The target was a YezG family immunity protein from Eubacteriales, possibly a single domain of it: MMNDKIYQLIFDAVSDFLPEEWTDLIVYLEHGEEAYSYCFYVKTHGKYIKCFDLNIPEEKLLAAFARIEKKVSTERNKLDKCWSNMTMIIDGNGNMKTDFDYTDLSRGNYHYKKAWKKKYLV

The starting binder was a nanobody, numbered sequentially along its chain: QVQLVETGGGLVQAGGSLRLSCAASGNTVDFFVMGWFRQAPGKQRELVAAITSGLRPSYADSVKGRFTISRDNTKGSVYLQMNSLKPEDTAVYYCAAGSINEGGGIDLYWGRGTQVTVSS

Predicted starting complex, target first:
């Protein structure tokens, strides 16, 4: 169970990168013991654009993900059960949903990411 | 498998200089960006400087003109030359790097940090 303030922090960290018109934001946060893999996708004009295709300066993307990682790791370390992936979904009206996965991803995540994209990037 | 290791921290008088170094060990991984963050006690971790694989630097306003970031792409290393140090520069300094993964996201790598203490 994560502190509700963390979801606002995640959104605030990436909100300046979003196009003016968007309908959905999907955030992928994968955490291992010492490994972190992050991405987000924004739906605009009916299609999803991944964070690397938004022309974000590399240092700003690093800073944003670093801010997210620090706070998320702090909150995740308080949990009895450590999730391996968190998905945060926000629509343009501000409605928010989170999903947690506990699948062991330490030995590879290719199949998991493929299934994840099919599930969430609809 | 990639480890980032910082060196060069220490105690220095105000107005002095230090040079921080960070080297990546392990498998060859292309970092599209490397940088330095710092965290003082009770403060949030903040970006100090970053440098792209194309060697374009950027700096926090608080260090512009005093700090210089550089990197060696062949060694996977990044450096921070810190001049005209002030007591408010006292913090643990962390090396950080990002690589692009197969899914189009970023893998984040952190060093363990090196202490910089600037006495008045």
């Amino acid at each position: 169970m994560m502190n509700d303030k963390i979801y606002q922090l995640i959104f605030d960290a990436v909100s300046d990168f979003l196009p003016e018109e968007w309908t959905d934001l999907i955030v992928y946060l994968e955490h291992g013991e010492e490994a972190y893999s992050y991405c987000f996708y924004v739906k605009t004009h009916g299609k999803y654009i991944k964070c690397f295709d938004l022309n974000i300066p590399e240092e700003k993307l690093l800073a944003a993900f670093a801010r997210i990682e620090k706070k998320v790791s702090t909150e995740r370390n308080k949990l009895d059960k450590c999730w391996s992936n968190m998905t945060m979904i926000i629509d343009g009206n501000g409605n928010m949903k989170t999903d947690f996965d506990y699948t062991d991803l330490s030995r590879g995540n290719y199949h998991y990411k493929k299934a994840w994209k099919k599930k969430y990037l609809v | 498998q990639v480890q980032l290791v910082e060196t060069g921290g220490g105690l220095v008088q105000a107005g002095g200089s230090l040079r921080l170094s960070c080297a990546a060990s392990g498998n060859t991984v292309d970092f599209f960006v490397m940088g330095w963050f710092r965290q003082a006690p009770g403060k949030q971790r903040e970006l100090v400087a970053a440098i792209t694989s194309g060697l374009r630097p950027s700096y926090a306003d608080s260090v512009k003109g005093r700090f210089t970031i550089s990197r060696d792409n062949t060694k996977g290393s990044v450096y921070l030359q810190m001049n005209s140090l002030k007591p408010e520069d006292t913090a643990v300094y962390y090396c950080a790097a990002g690589s692009i993964n197969e899914g189009g996201g970023i893998d984040l790598y952190w060093g363990r940090g090196t202490q910089v203490t600037v006495s008045s």

All structures and binding changes described here were computed predictions rather than laboratory measurements.

The first step was p.Ser58Arg, at a CDR2 serine that lay against target Glu59. The variant scored far below the starting design, which remained the template, the best design so far. No reliable binding mode was found. Although arginine can pair with glutamate, its long side chain may not have fitted here.

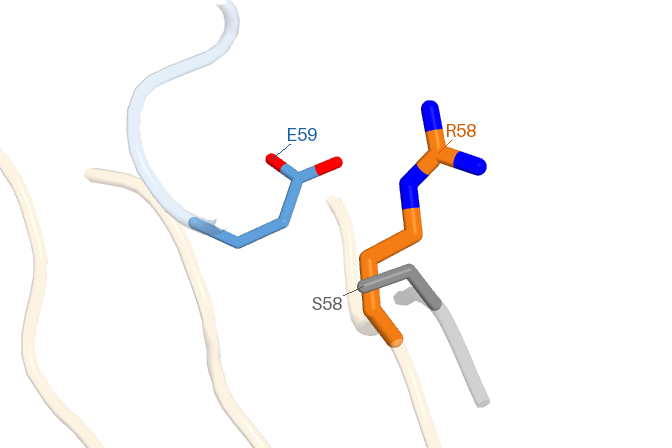
The p.Ser58Arg swap beside target Glu59, with the old side chain in gray, the new one in orange and the target in blue. The close-ups each come from a single predicted structure, whose polar contacts are dashed; some don't hold up in repeat predictions, and the text doesn't count them.

Step 2, p.Ser58Ala, removed the hydroxyl from the same serine next to target Glu59. Computed binding went down sharply, and the nanobody could not be placed with confidence. Bulk could not explain this loss, suggesting that the small polar group itself mattered.

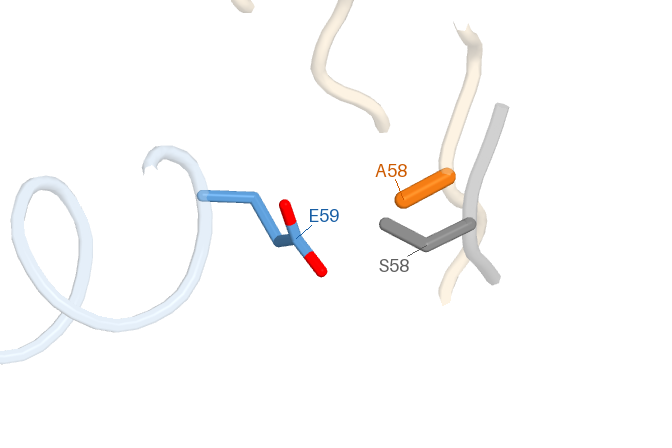
The p.Ser58Ala swap with target Glu59.

Step 3 combined p.Ser58Thr with p.Gly104Arg and p.Gly105Ser in CDR3. The serine contacted target Glu59, while binder Gly104 grazed target Cys39, Lys50, Cys51 and Phe52, and binder Gly105 grazed target Tyr38, Cys39 and Phe52. The combination ranked worse. Its contacts were uncertain, and although losing the serine was a plausible cause, no swap could be singled out.

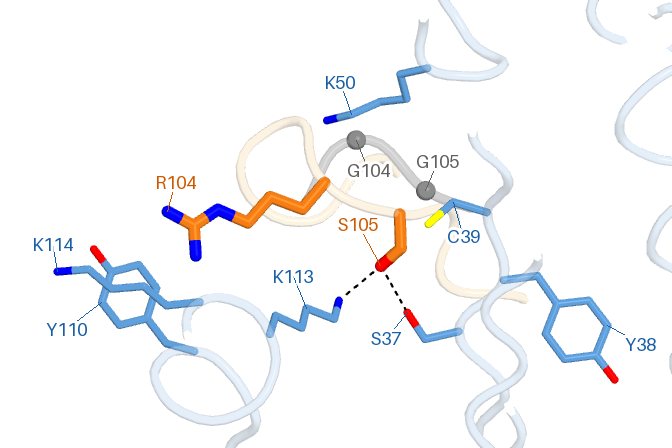
The p.Gly104Arg and p.Gly105Ser swaps with target Ser37, Tyr38, Cys39, Lys50, Tyr110, Lys113 and Lys114.

In step 4, p.Asp107Asn neutralized a CDR3 aspartate that hydrogen-bonded to target Ser37. It was predicted to boost binding, and the variant became the template. Asparagine kept the bond, while binder Arg45 packed against target Lys70 without the earlier close approach of their positive charges. That shift may have contributed, but the unchanged local contact offered no clear explanation.

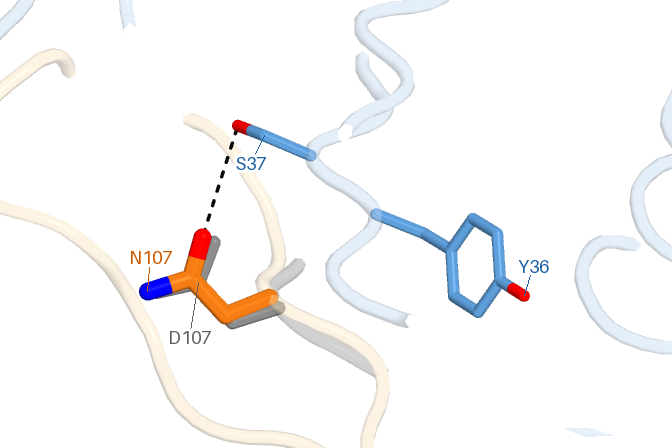
The p.Asp107Asn swap with target Tyr36 and Ser37.

Step 5 introduced p.Phe32Ile in CDR1 with p.Asn101Asp and p.Gly104Phe in CDR3. The original phenylalanine rested on target Phe52 and Glu58, the asparagine hydrogen-bonded to target Ser37 and Lys113, and the glycine brushed target Cys39, Lys50 and Phe52. Computed binding was essentially unchanged, so the template was kept. Binder Ile32 retained only target Phe52, and binder Asp101 kept the bond to target Ser37 while forming a salt bridge with Lys113. The new phenylalanine reached target Tyr28, Cys39, Lys113, Trp116 and Lys117. These gains may have been offset around target Glu58, which also lost contact with binder Thr52.

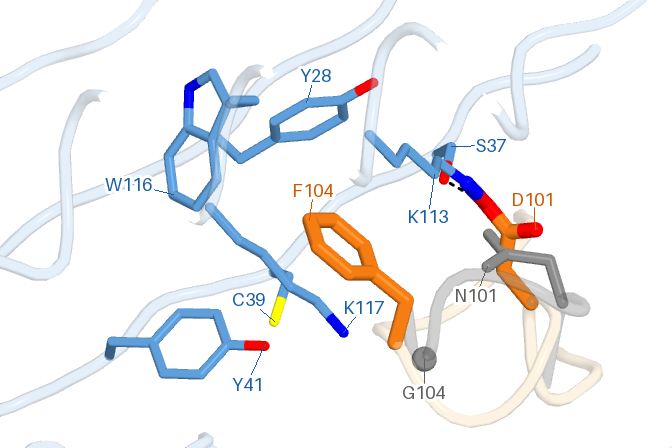
The p.Gly104Phe and p.Asn101Asp swaps with target Tyr28, Ser37, Cys39, Tyr41, Lys113, Trp116 and Lys117.

Step 6, p.Gly105Leu, replaced a CDR3 glycine that only skimmed target Tyr38, Cys39 and Phe52. The variant scored far above the template and took its place. Leucine packed against Tyr28, Ser37 and Cys39 in the target's strands and Lys113 in a helix. The backbone of binder Gly103 gained a hydrogen bond to target Lys113 and lost one to Lys117. Covering this surface with a hydrophobic side chain probably outweighed both a lost bond from binder Asn101 to target Ser37 and the renewed proximity of the charges on binder Arg45 and target Lys70.

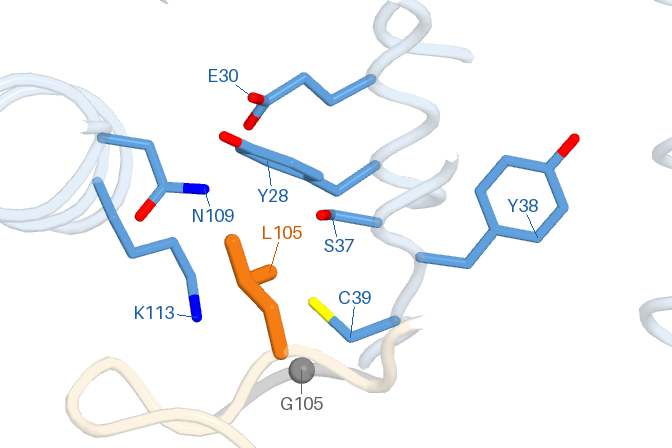
The p.Gly105Leu swap with target Tyr28, Glu30, Ser37, Tyr38, Cys39, Asn109 and Lys113.

Step 7, p.Gly98Leu, replaced another CDR3 glycine, this one in glancing contact with target Leu62. The swap was predicted to be harmless but brought no gain and was not retained. Leucine packed against target Leu61 and Leu62, and the binder's N-terminus reached target Glu34. Framework losses may have cancelled the benefit, as binder Phe37 left target Ala63, and binder Gln39 and Arg45 lost hydrogen bonds to target Lys70 and Ala66, respectively.

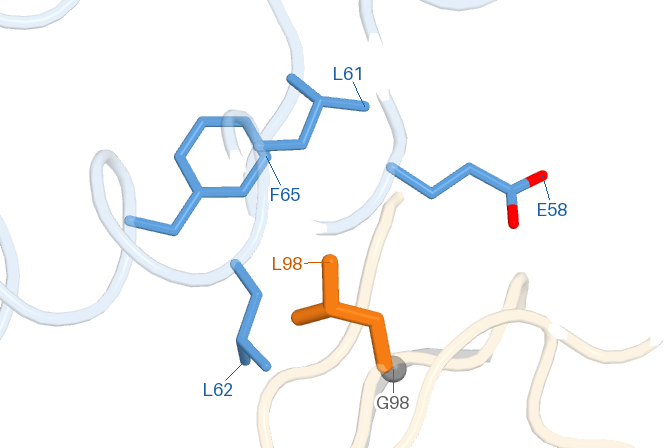
The p.Gly98Leu swap with target Glu58, Leu61, Leu62 and Phe65.

In step 8, p.Ala50Val enlarged a CDR2 alanine that sat against target Glu59. It was predicted to diminish binding greatly, and no dependable arrangement of the complex emerged. The space beside the target helix was probably too tight for a branched side chain.

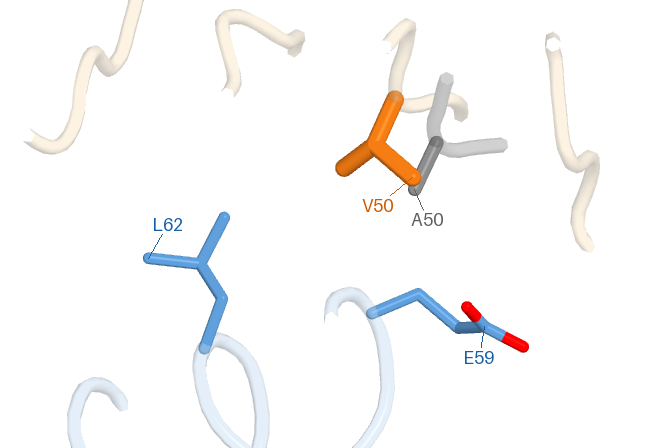
The p.Ala50Val swap with target Glu59 and Leu62.

Step 9 joined p.Val29Ile in CDR1 and p.Ser53Lys in CDR2 with the reversion p.Asn107Asp. Neither the valine nor the serine touched the target consistently, whereas the asparagine hydrogen-bonded to target Ser37. This design ranked better, and all three swaps entered the template. Binder Ile29 and Lys53 likewise made no persistent contact, aspartate kept the hydrogen bond, and binder Leu108 lost its packing against target Glu69. The contacts did not explain the gain, and no single swap could be credited.

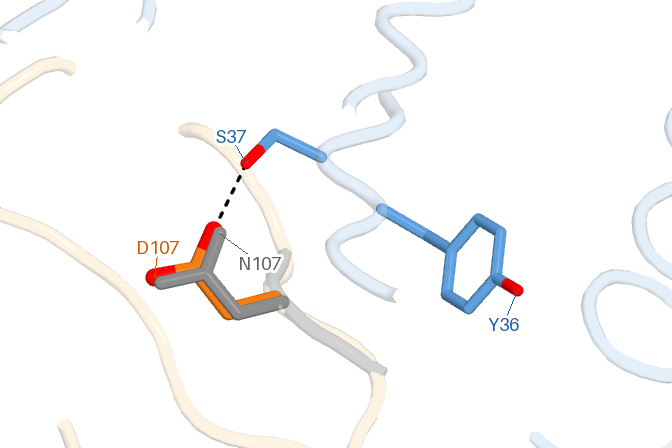
The p.Asn107Asp swap with target Tyr36 and Ser37.

Step 10 altered CDR1 through p.Phe32Trp, p.Val33Tyr and p.Gly35Glu. On the target, the phenylalanine contacted Phe52 and Glu58, the valine contacted Glu58 and Leu62, and the glycine just reached Leu62. Computed binding went down steeply, leaving no trustworthy contacts to inspect. The larger side chains may have crowded the helix, although their effects could not be separated.

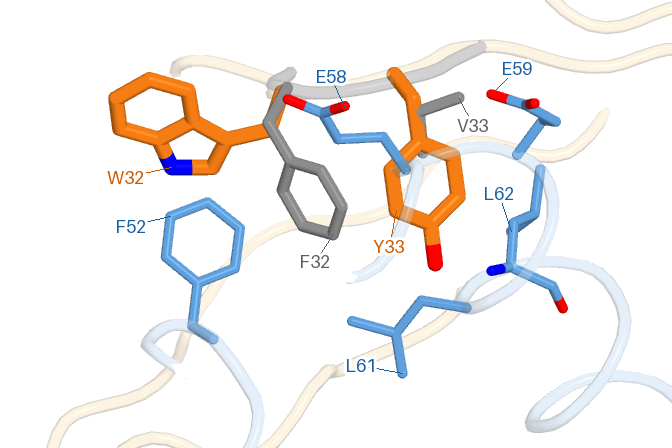
The p.Val33Tyr and p.Phe32Trp swaps, overlaid on the earlier design's pose, with target Phe52, Glu58, Glu59, Leu61 and Leu62.

Step 11 made the single swap p.Val33Trp at the valine facing target Glu58 and Leu62. It ranked far worse, and the binding orientation was unresolved. An indole ring probably exceeded the room available, consistent with the preceding result for the tyrosine-containing variant.

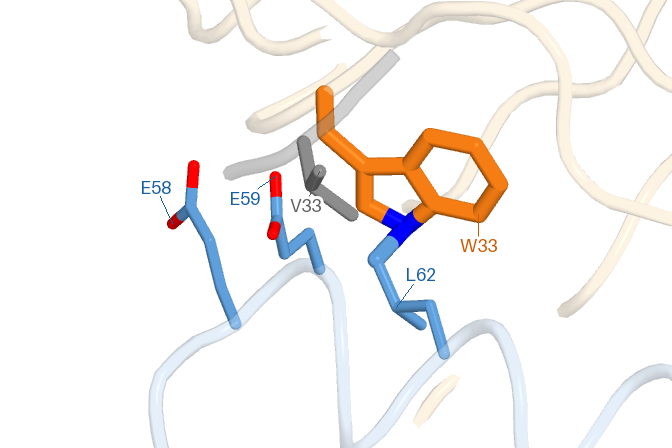
The p.Val33Trp swap with target Glu58, Glu59 and Leu62.

In step 12, p.Leu108Ala shortened a CDR3 leucine that nestled among target Tyr36, Tyr38 and Phe65 and shared a backbone hydrogen bond with Tyr36. The swap was predicted to be very harmful. The complex could not be modelled reliably, perhaps because a methyl group left this aromatic patch largely unfilled.

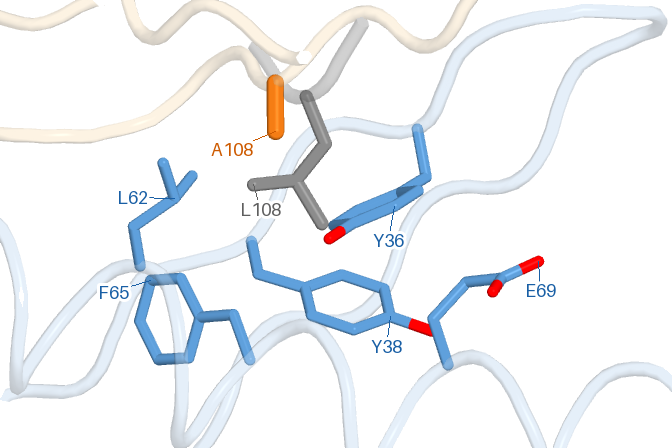
The p.Leu108Ala swap with target Tyr36, Tyr38, Leu62, Phe65 and Glu69.

Step 13, p.Ile100Val, shortened a CDR3 isoleucine that leaned on target Phe52. The variant scored about level with the template and was not carried forward. Valine maintained the contact, so the extra carbon appeared dispensable.

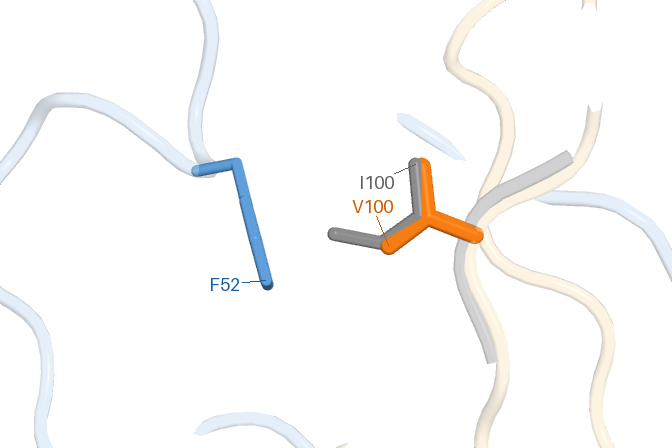
The p.Ile100Val swap with target Phe52.

Step 14 comprised p.Val33Ile and p.Gly35Asp in CDR1 and p.Thr52Pro in CDR2. The valine lay against target Glu58 and Leu62, the glycine grazed that leucine, and the threonine contacted that glutamate. Together the swaps were predicted to diminish binding severely, and no convincing placement was obtained. Crowding, a charge beside a hydrophobic residue and a backbone constrained by proline were all possible causes.

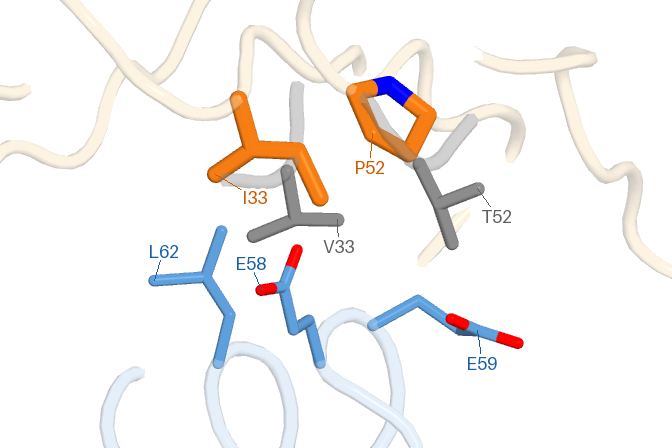
The p.Val33Ile and p.Thr52Pro swaps with target Glu58, Glu59 and Leu62.

Step 15, p.Ser58Asn, returned to the serine adjoining target Glu59. It scored below the template. Asparagine preserved that contact, but nearby binder Arg56 lost its salt bridge to target Glu58. Even a modestly larger polar residue thus seemed to disturb the fit of CDR2.

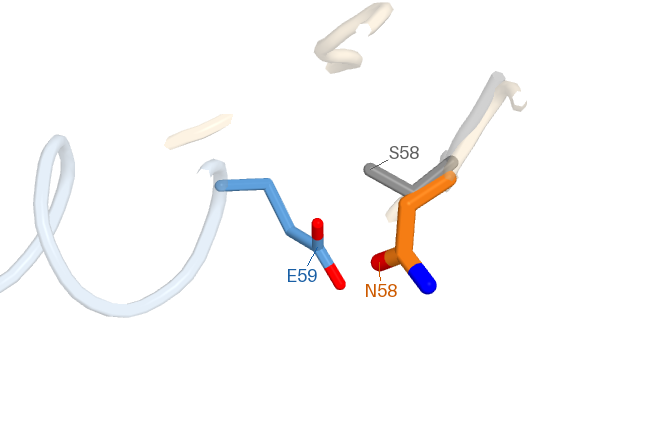
The p.Ser58Asn swap with target Glu59.

In step 16, p.Leu108Phe put an aromatic ring in place of the leucine contacting target Tyr36, Tyr38 and Phe65. Computed binding went down markedly. Phenylalanine kept those contacts and the backbone bond and also reached target Glu69, while binder Arg45 lost its hydrogen bond to the backbone of target Ala66. The ring may have displaced the adjacent framework, though the contacts hardly accounted for so large a drop.

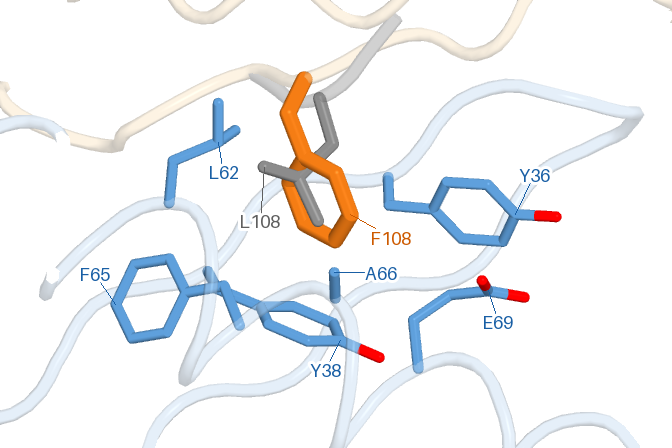
The p.Leu108Phe swap with target Tyr36, Tyr38, Leu62, Phe65, Ala66 and Glu69.

The best design overall came from step 9 and ranked far better than the start, with a confidently predicted interface. It differed from the start by p.Val29Ile, p.Ser53Lys and p.Gly105Leu: QVQLVETGGGLVQAGGSLRLSCAASGNTIDFFVMGWFRQAPGKQRELVAAITKGLRPSYADSVKGRFTISRDNTKGSVYLQMNSLKPEDTAVYYCAAGSINEGGLIDLYWGRGTQVTVSS

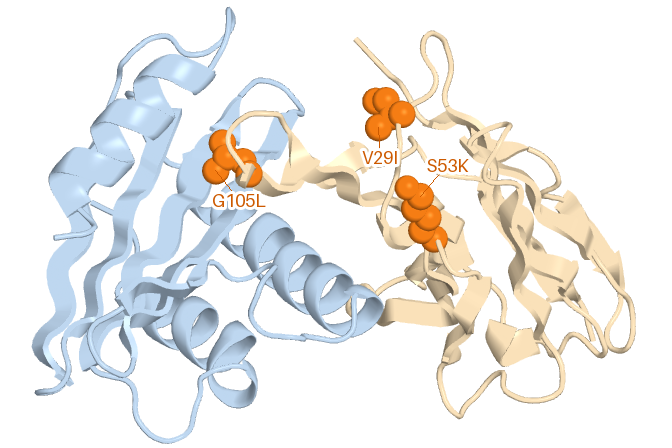
The whole final complex, with the target in pale blue, the binder in pale orange and side chains differing from the start as orange spheres.

Overall, the predictions favored a binder whose CDR3 paired with a target strand, through backbone hydrogen bonds from binder Ile106 and Leu108 to target Tyr38 and Tyr36. Binder Leu105, covering target Tyr28, Ser37, Cys39 and Lys113, gave the clearest computed gain. Position 108 favored leucine over both smaller alanine and larger phenylalanine. Position 100 accepted isoleucine or valine, and either aspartate or asparagine at 107 bonded to target Ser37.

Against the helix bearing target Glu58, Glu59 and Leu62, the predictions favored the compact binder residues Val33, Ala50 and Ser58, with binder Arg56 bridging both glutamates. Framework Phe37, Arg45 and Trp110 extended the interface along the helix but were never varied. The changes to avoid, by these predictions, were added bulk at binder positions 33 and 50, replacement of Ser58 and resizing of Leu108.